# Reading a nanobody interface on antibiotic biosynthesis monooxygenase

The surface this nanobody covers is mostly helical, mixing tyrosines and aliphatic side chains with a run of glutamates, alongside a few strand and loop residues. It belongs to an antibiotic biosynthesis monooxygenase from Alphaproteobacteria.

Target sequence: MPDEVILRRWTGKVATERAAEYAKYMAETGIEEVETTDGNLGHQITLRDLGDGTTEITALSWWVSMDAVKAFAGDEPGRARYYTVDDIYLVDRPDFVEHHVVFAGFTQPER

Starting nanobody: EVQLVESGGGVVQPGRSLRLSCAASGFTFSRYPRHWVRQAPGKGLEWIGWIGLDGTTPYNPSLKSLVTISRDDSTNTLYLQMNSLRAEDTAIYYCARLDPGFGGEPRDYWGKGTLVTVSS

Computed backbone of the complex, before any changes:
Amino acid sequence: MPDEVILRRWTGKVATERAAEYAKYMAETGIEEVETTDGNLGHQITLRDLGDGTTEITALSWWVSMDAVKAFAGDEPGRARYYTVDDIYLVDRPDFVEHHVVFAGFTQPER
Amino acid sequence: EVQLVESGGGVVQPGRSLRLSCAASGFTFSRYPRHWVRQAPGKGLEWIGWIGLDGTTPYNPSLKSLVTISRDDSTNTLYLQMNSLRAEDTAIYYCARLDPGFGGEPRDYWGKGTLVTVSS
Repeated sequence: MPDEVILRRWTGKVATERAAEYAKYMAETGIEEVETTDGNLGHQITLRDLGDGTTEITALSWWVSMDAVKAFAGDEPGRARYYTVDDIYLVDRPDFVEHHVVFAGFTQPER
Repeated sequence: EVQLVESGGGVVQPGRSLRLSCAASGFTFSRYPRHWVRQAPGKGLEWIGWIGLDGTTPYNPSLKSLVTISRDDSTNTLYLQMNSLRAEDTAIYYCARLDPGFGGEPRDYWGKGTLVTVSS
């Protein structure tokens, strides 16, 4: 097999009026570490207003391998971890983080 | 080495104000959000607020009217101003740098805390 790119995906739900605040928190607490970890290929945070007063927030990151993911996330990379501050924001939080093999090519936009 | 050192705690009368300080070293102070958290006797941790890179200060809604978080980047110092203190504000107050975004390996850093006792 050629090298397998891994998409790491986490999705949570917050009150819409607090979504920008939480997205800023996520960006400021982890983006530098993600960007500087060997094997990271990029990252995004996306927001989707669900129309019911809640907004879905998705953290996406791409990695050269699962070994690279483990160097960032530890030996249980599929386990979601939370601080007490996350409980102030999250109205729905998953126990797990998903890892997907990227089957077809994707390049991040040039900045 | 990341270090966070709180100061300014002590015994204070109800209704008074108090400003706590957190001196930071071992990291670029302006590049990381910092948090204030407290723990009252026999209680769990209670998040107070954080200060973002642009100076925005989100607060725990239940404490929003009582606290102000600020920073001085020239001295690498984070502040917590607390007003109209009550007996229930008695707690150990911690500053913290929490780095768990995108589900990375936890690398949180905590000070040892400073005790605030609100007592007449």

Every structure and binding effect described here is computed, not measured. Numbering is sequential along each chain, not by an antibody scheme. Each step mutates the incumbent, the best design so far, and only improvements are carried forward.

## Across the three CDRs

Binder R31 and D54 form salt bridges with target E32 and K24, respectively, while binder G104 grazes target F72 and A73. If the binder carried R31→P/D54→N/G104→T, would binding get stronger?

No, it is predicted to weaken, and no reliable pose emerges. Removing both salt bridges may contribute, but the mutations cannot be judged separately.

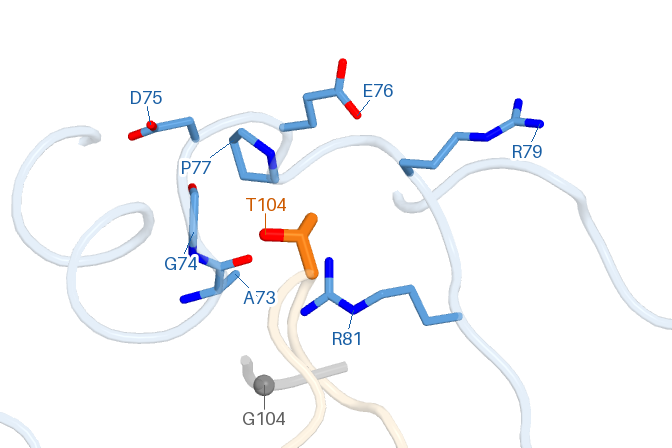
G104→T, laid onto the incumbent's pose near target A73, G74 and R81, with the old side chain gray, the new one orange and target residues blue. Throughout, dashed lines are the polar contacts of just the one model drawn; some don't hold up in repeat predictions, and the text doesn't count them.

Binder P106 rests against target R81. How would you describe the impact of P106→W?

Negligible, the prediction suggests. Tryptophan meets target A73 instead, while binder E105 loses its backbone hydrogen bond with target F72, so gain and loss may cancel.

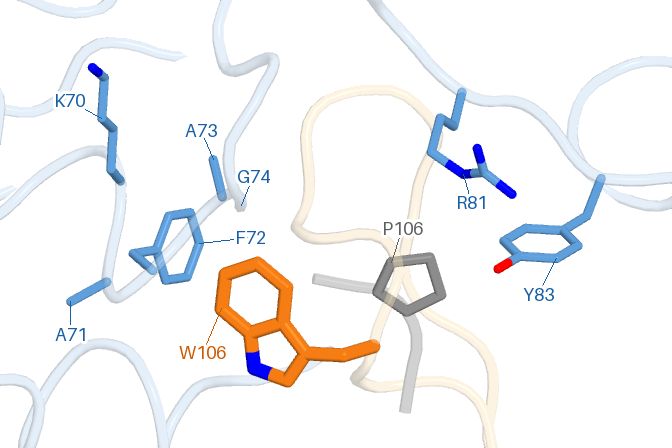
P106→W beside target F72, A73 and R81.

Binder W50 contacts target K24, Y25 and Y89, binder L53 lies against target E28, and binder E105 pairs with target R81. How does W50→D/L53→K/E105→Y stack up against the incumbent?

Behind it in predicted binding. With no trustworthy pose, contacts cannot show which mutation is responsible.

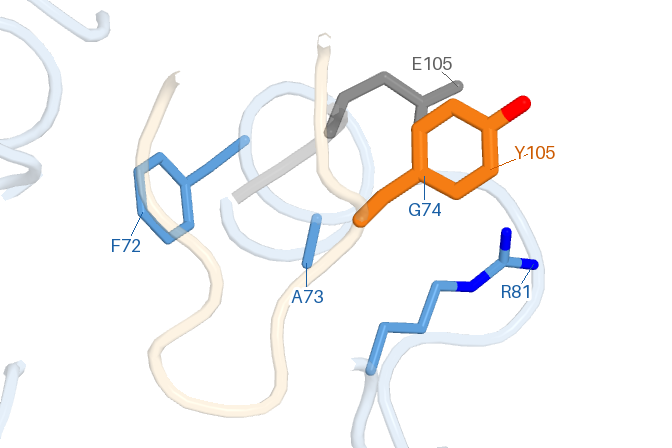
E105→Y with target F72, A73, G74 and R81.

Binder G103 hydrogen-bonds through its backbone to target R8. Is G103→E favourable or unfavourable?

Neither; the computed effect looks neutral. Glutamate keeps that bond, which presumably needs no particular side chain, while binder F102 trades target A59 for A80 and Y82.

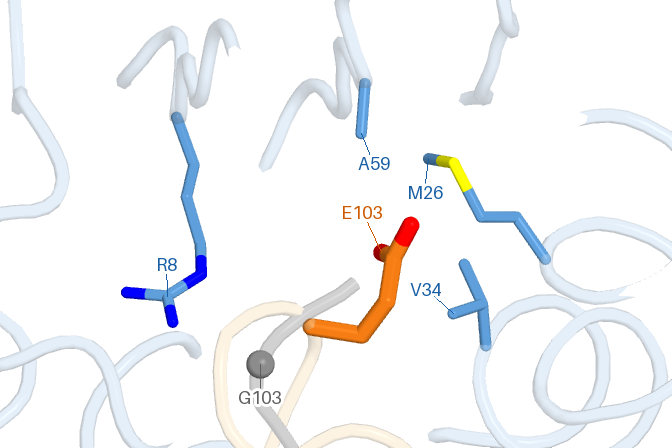
G103→E among target R8, M26, V34 and A59.

## CDR2 and CDR1 along the helical face

Binder P58 sits against target E21. Would P58→G strengthen binding?

Yes, stronger binding is predicted, and G58 is kept. Glycine hardly reaches the target, but binder W47 gains contact with target T84, and the backbone of binder Y59 bonds to target R18. Removing proline's constraint may let these neighbours settle closer.

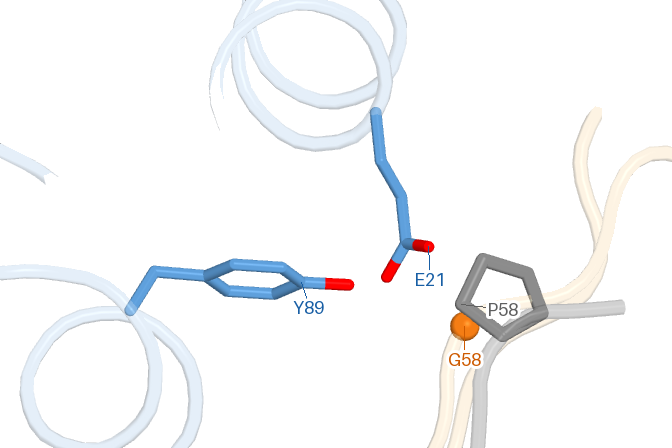
P58→G near target E21 and Y89.

Binder P33 touches target E28 and T29. What impact does P33→V have?

A large positive one in the prediction, so V33 joins the incumbent. Valine lies against target Y25 and E28, and its branched, nonpolar side chain probably suits the tyrosine ring. Binder R31 gains a salt bridge to target E35 and binder W50 reaches target E21, although binder Y32 and T56 lose hydrogen bonds.

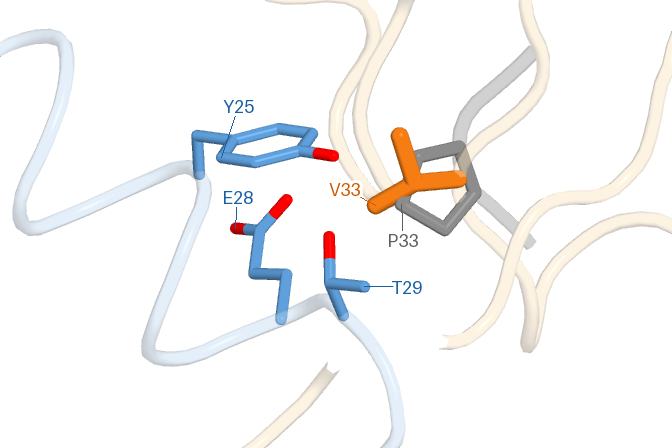
P33→V with target Y25, E28 and T29.

## CDR3 and CDR1 around the acidic patch

Binder R107 now only brushes target E33. How does R107→F compare with the incumbent?

It falls behind in modelled binding. Phenylalanine merely skims target Y83, binder R31 loses its bridge to target E35, and binder F102 exchanges target I45 and F72 for W10. Positive charge may be useful near these glutamates even without close contact.

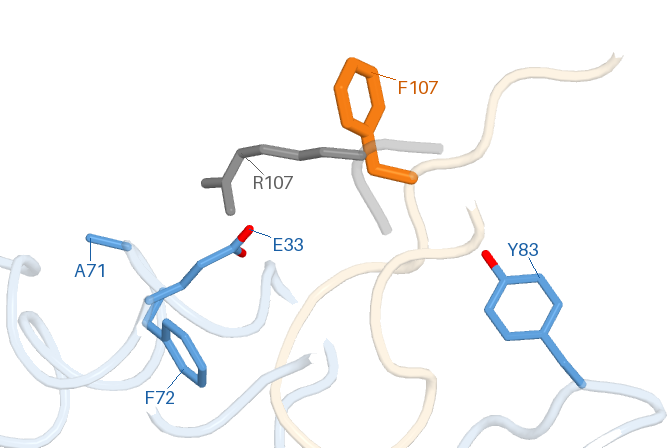
R107→F near target E33, F72 and Y83.

Binder R34, in CDR1, makes no lasting contact with the target. Is R34→M favourable or unfavourable?

Favourable, by prediction, and M34 is carried forward. Methionine makes no lasting contact either, but binder Y32 gains a hydrogen bond to target E33. The benefit is probably indirect, perhaps from a hydrophobic side chain supporting the loop from within.

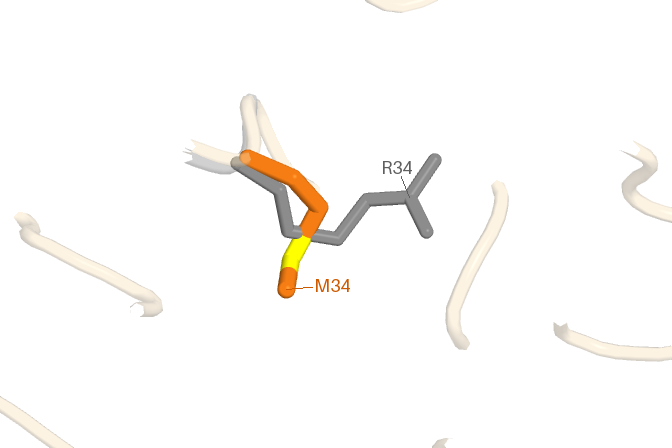
R34→M, with no target residue close enough to draw.

Binder Y32 leans on target E32 and E33, hydrogen-bonding to the latter. With Y32→H, would binding get stronger?

No, it is expected to stay about the same. Histidine retains only the E32 contact and binder R31 loses its bridge to that glutamate, but a new backbone bond between binder F102 and target R81 may compensate.

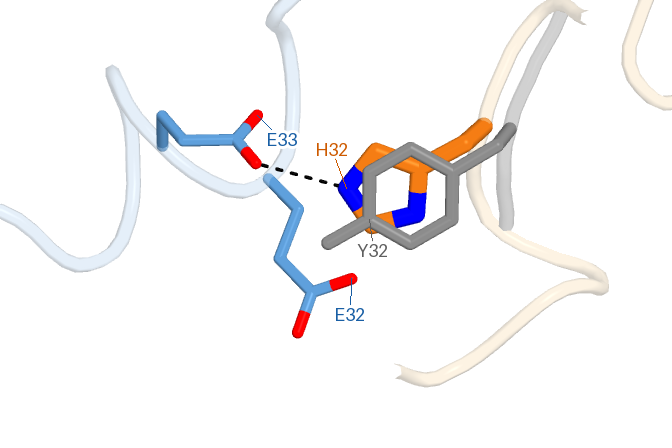
Y32→H beside target E32 and E33.

## The CDR2 face and the CDR3 loop

Binder W50 covers target E21 and Y25 and bonds to Y89. Binder D99 sits near the like-charged target E33, and binder E105 lies along target F72 to G74. How would you describe the impact of W50→K/D99→H/E105→L?

Strongly negative, as computed. Lysine pairs with target E21, histidine touches target E33, and leucine keeps most of the glutamate's contacts. However, hydrogen bonds to target Y89 and G74 disappear, and target E33 loses its bonds with binder Y32 and R97. Together these losses probably outweigh the new salt bridge.

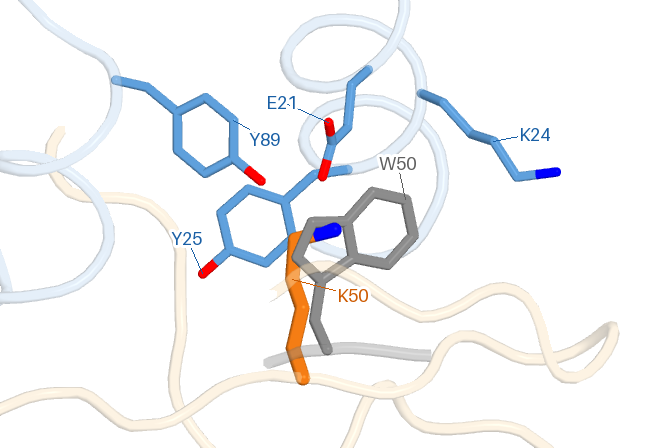
W50→K among target E21, K24, Y25 and Y89.

Binder L53 both packs against target E28 and bonds to it through the backbone. Where does L53→N stand against the incumbent?

Behind it, the prediction says. The backbone bond survives but the packing goes, suggesting that leucine's nonpolar bulk usefully covers the glutamate's carbon stem.

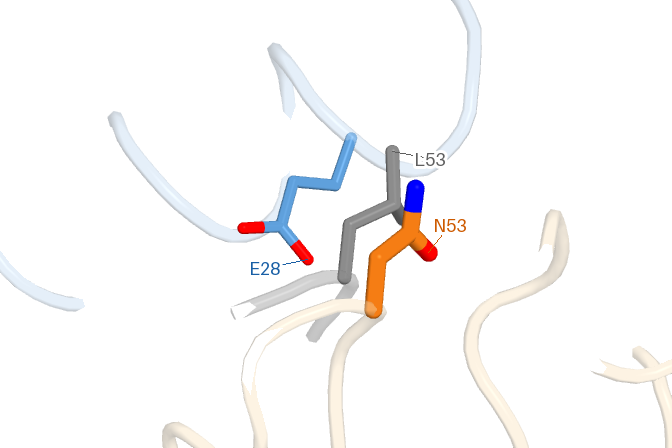
L53→N next to target E28.

With binder L53 still on target E28, binder G58 scarcely meets target E21 and Y89, and binder G103 bonds to target R8. Is L53→N/G58→L/G103→W favourable or unfavourable?

Highly unfavourable for predicted binding. Asparagine now bonds to target K24 and E28 and packs against the latter, leucine meets target Y89, and tryptophan lodges among target V34, H43, I45 and F72. Yet binder F102 and E105 lose backbone bonds, and binder W50 leaves target E21. The added bulk may disturb the fit, though no single mutation can be blamed.

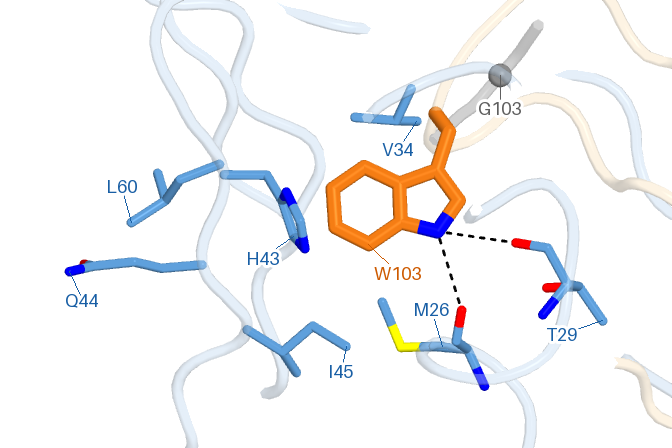
G103→W among target M26, T29, V34, H43 and I45.

Binder W50 spans target E21 and Y25 while hydrogen-bonding to Y89. What is the impact of W50→I alone?

A large predicted loss. Isoleucine keeps only the Y25 contact, and binder F102 loses its backbone bond to target R8. Hydrophobicity alone seems a poor substitute for tryptophan's broad ring and hydrogen-bond donor.

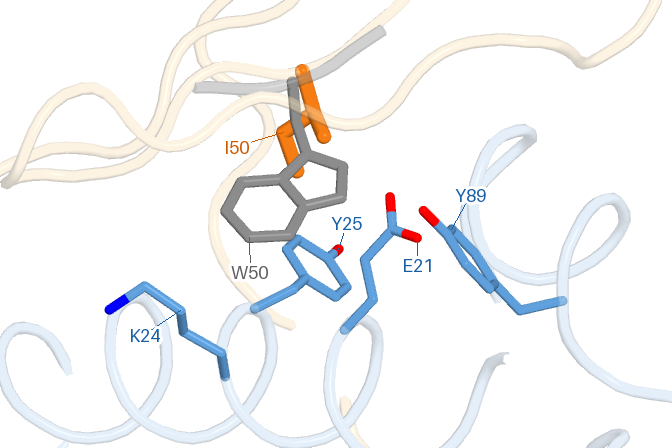
W50→I with target E21, K24, Y25 and Y89.

## The CDR3 tip and the CDR2 edge

Binder F102 nestles against target H43, I45, A59 and F72 and, like binder G103, bonds through its backbone to target R8. Binder P106 touches target R81. How does F102→I/G103→T/P106→L stack up?

Ahead in computed binding, and all three mutations are kept. Isoleucine contacts target W10, M26, Y82 and D86, threonine preserves its R8 bond, and leucine spans target R81 and Y83. Binder R107 adds a backbone bond to target Y83. The loop plausibly fits these aromatics better, with credit belonging to the set.

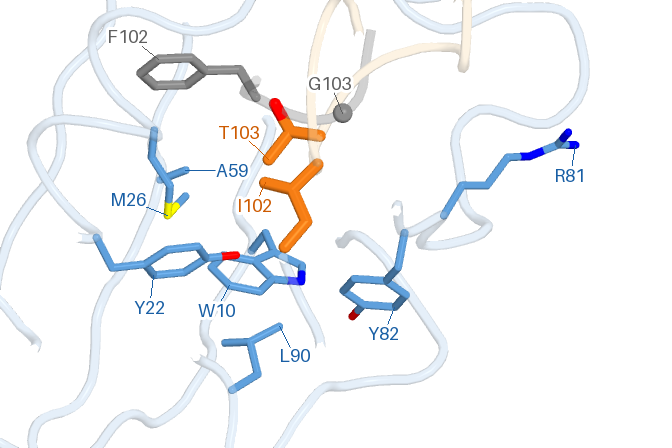
F102→I/G103→T, with the old binder laid onto the new pose, near target W10, M26 and Y82.

Binder T56 rests on target K24. Would T56→S make binding stronger?

No, predicted binding is essentially unchanged. Serine keeps the contact, so threonine's methyl group appears dispensable.

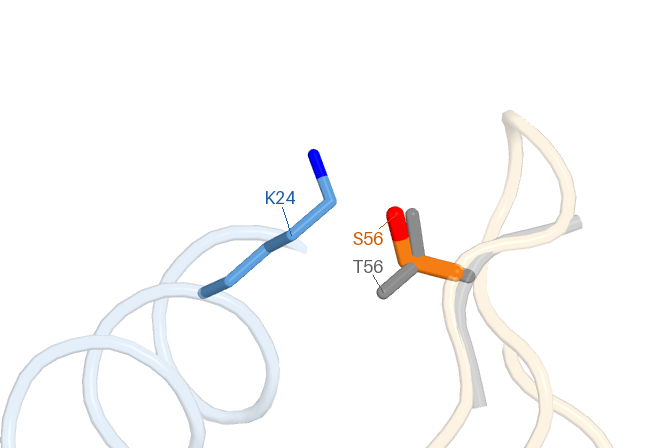
T56→S beside target K24.

Binder T103 holds target R8 through a backbone bond. How would you describe the effect of T103→Q?

Negligible, as modelled. Glutamine keeps that bond, adds one to the backbone of target M26 and touches target F72. These gains may be offset as binder Y32 loses its bond to target E33 and binder I102 leaves target D86.

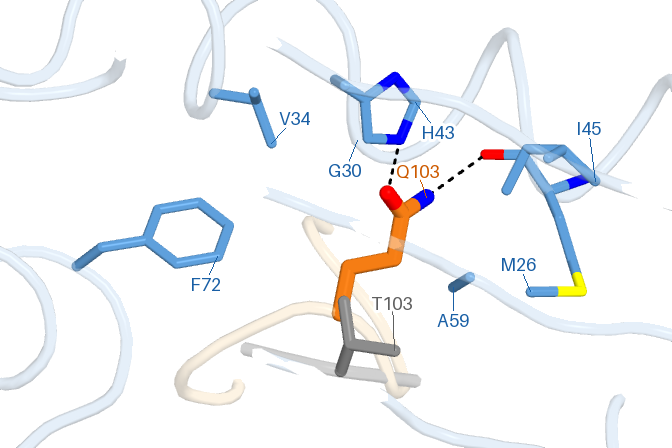
T103→Q among target M26, V34, I45 and F72.

Binder P100 contacts target F72, binder E105 meets target A73, and binder L106 covers target R81 and Y83. Is P100→G/E105→R/L106→P favourable or unfavourable?

Neither; the prediction is roughly level. Glycine gives up target F72 and proline retains only target R81, while binder R97 loses its bridge to target E33. The new arginine's bonds to the backbones of target A71 and F72 may restore the balance.

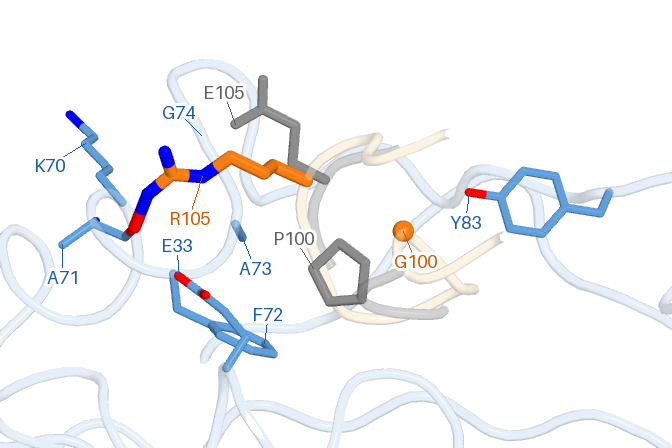
P100→G/E105→R near target A71, F72, A73 and Y83.

## The whole interface

The best design carries P33→V/R34→M/P58→G/F102→I/G103→T/P106→L. It is predicted to bind far better than the start, with a confidently modelled interface.

Its sequence: EVQLVESGGGVVQPGRSLRLSCAASGFTFSRYVMHWVRQAPGKGLEWIGWIGLDGTTGYNPSLKSLVTISRDDSTNTLYLQMNSLRAEDTAIYYCARLDPGITGELRDYWGKGTLVTVSS

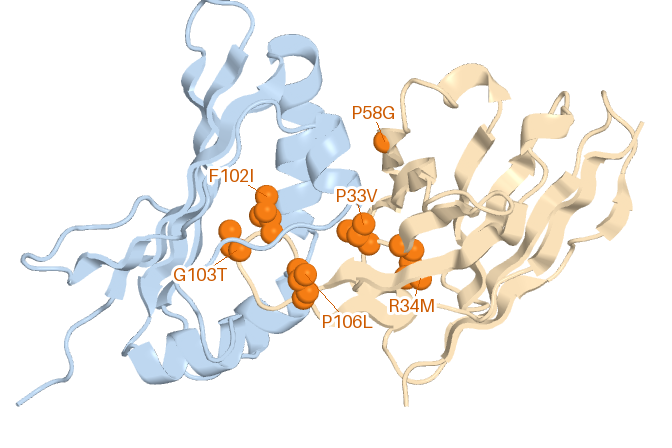
The whole final complex, with the target pale blue, the binder pale orange and side chains that differ from the start as orange spheres.

On the target's helical face, around Y25, E28 and Y89, the predictions favour tryptophan at binder position 50, valine at 33 and leucine at 53. Binder R31, D54 and R97 supply complementary charges for target E32, K24 and E33. Methionine at binder position 34 and glycine at 58 appear to help indirectly.

In CDR3, the predictions favour I102, T103 and L106 together, placing aliphatic side chains against target W10, Y82 and Y83 while keeping a backbone bond to target R8. Binder positions 32, 56, 103 and 106 tolerate some variation.

They argue against replacing binder W50, putting asparagine at 53 or swapping R107 for phenylalanine. They also caution against combinations that add bulk or new contacts while disrupting established hydrogen bonds across the interface.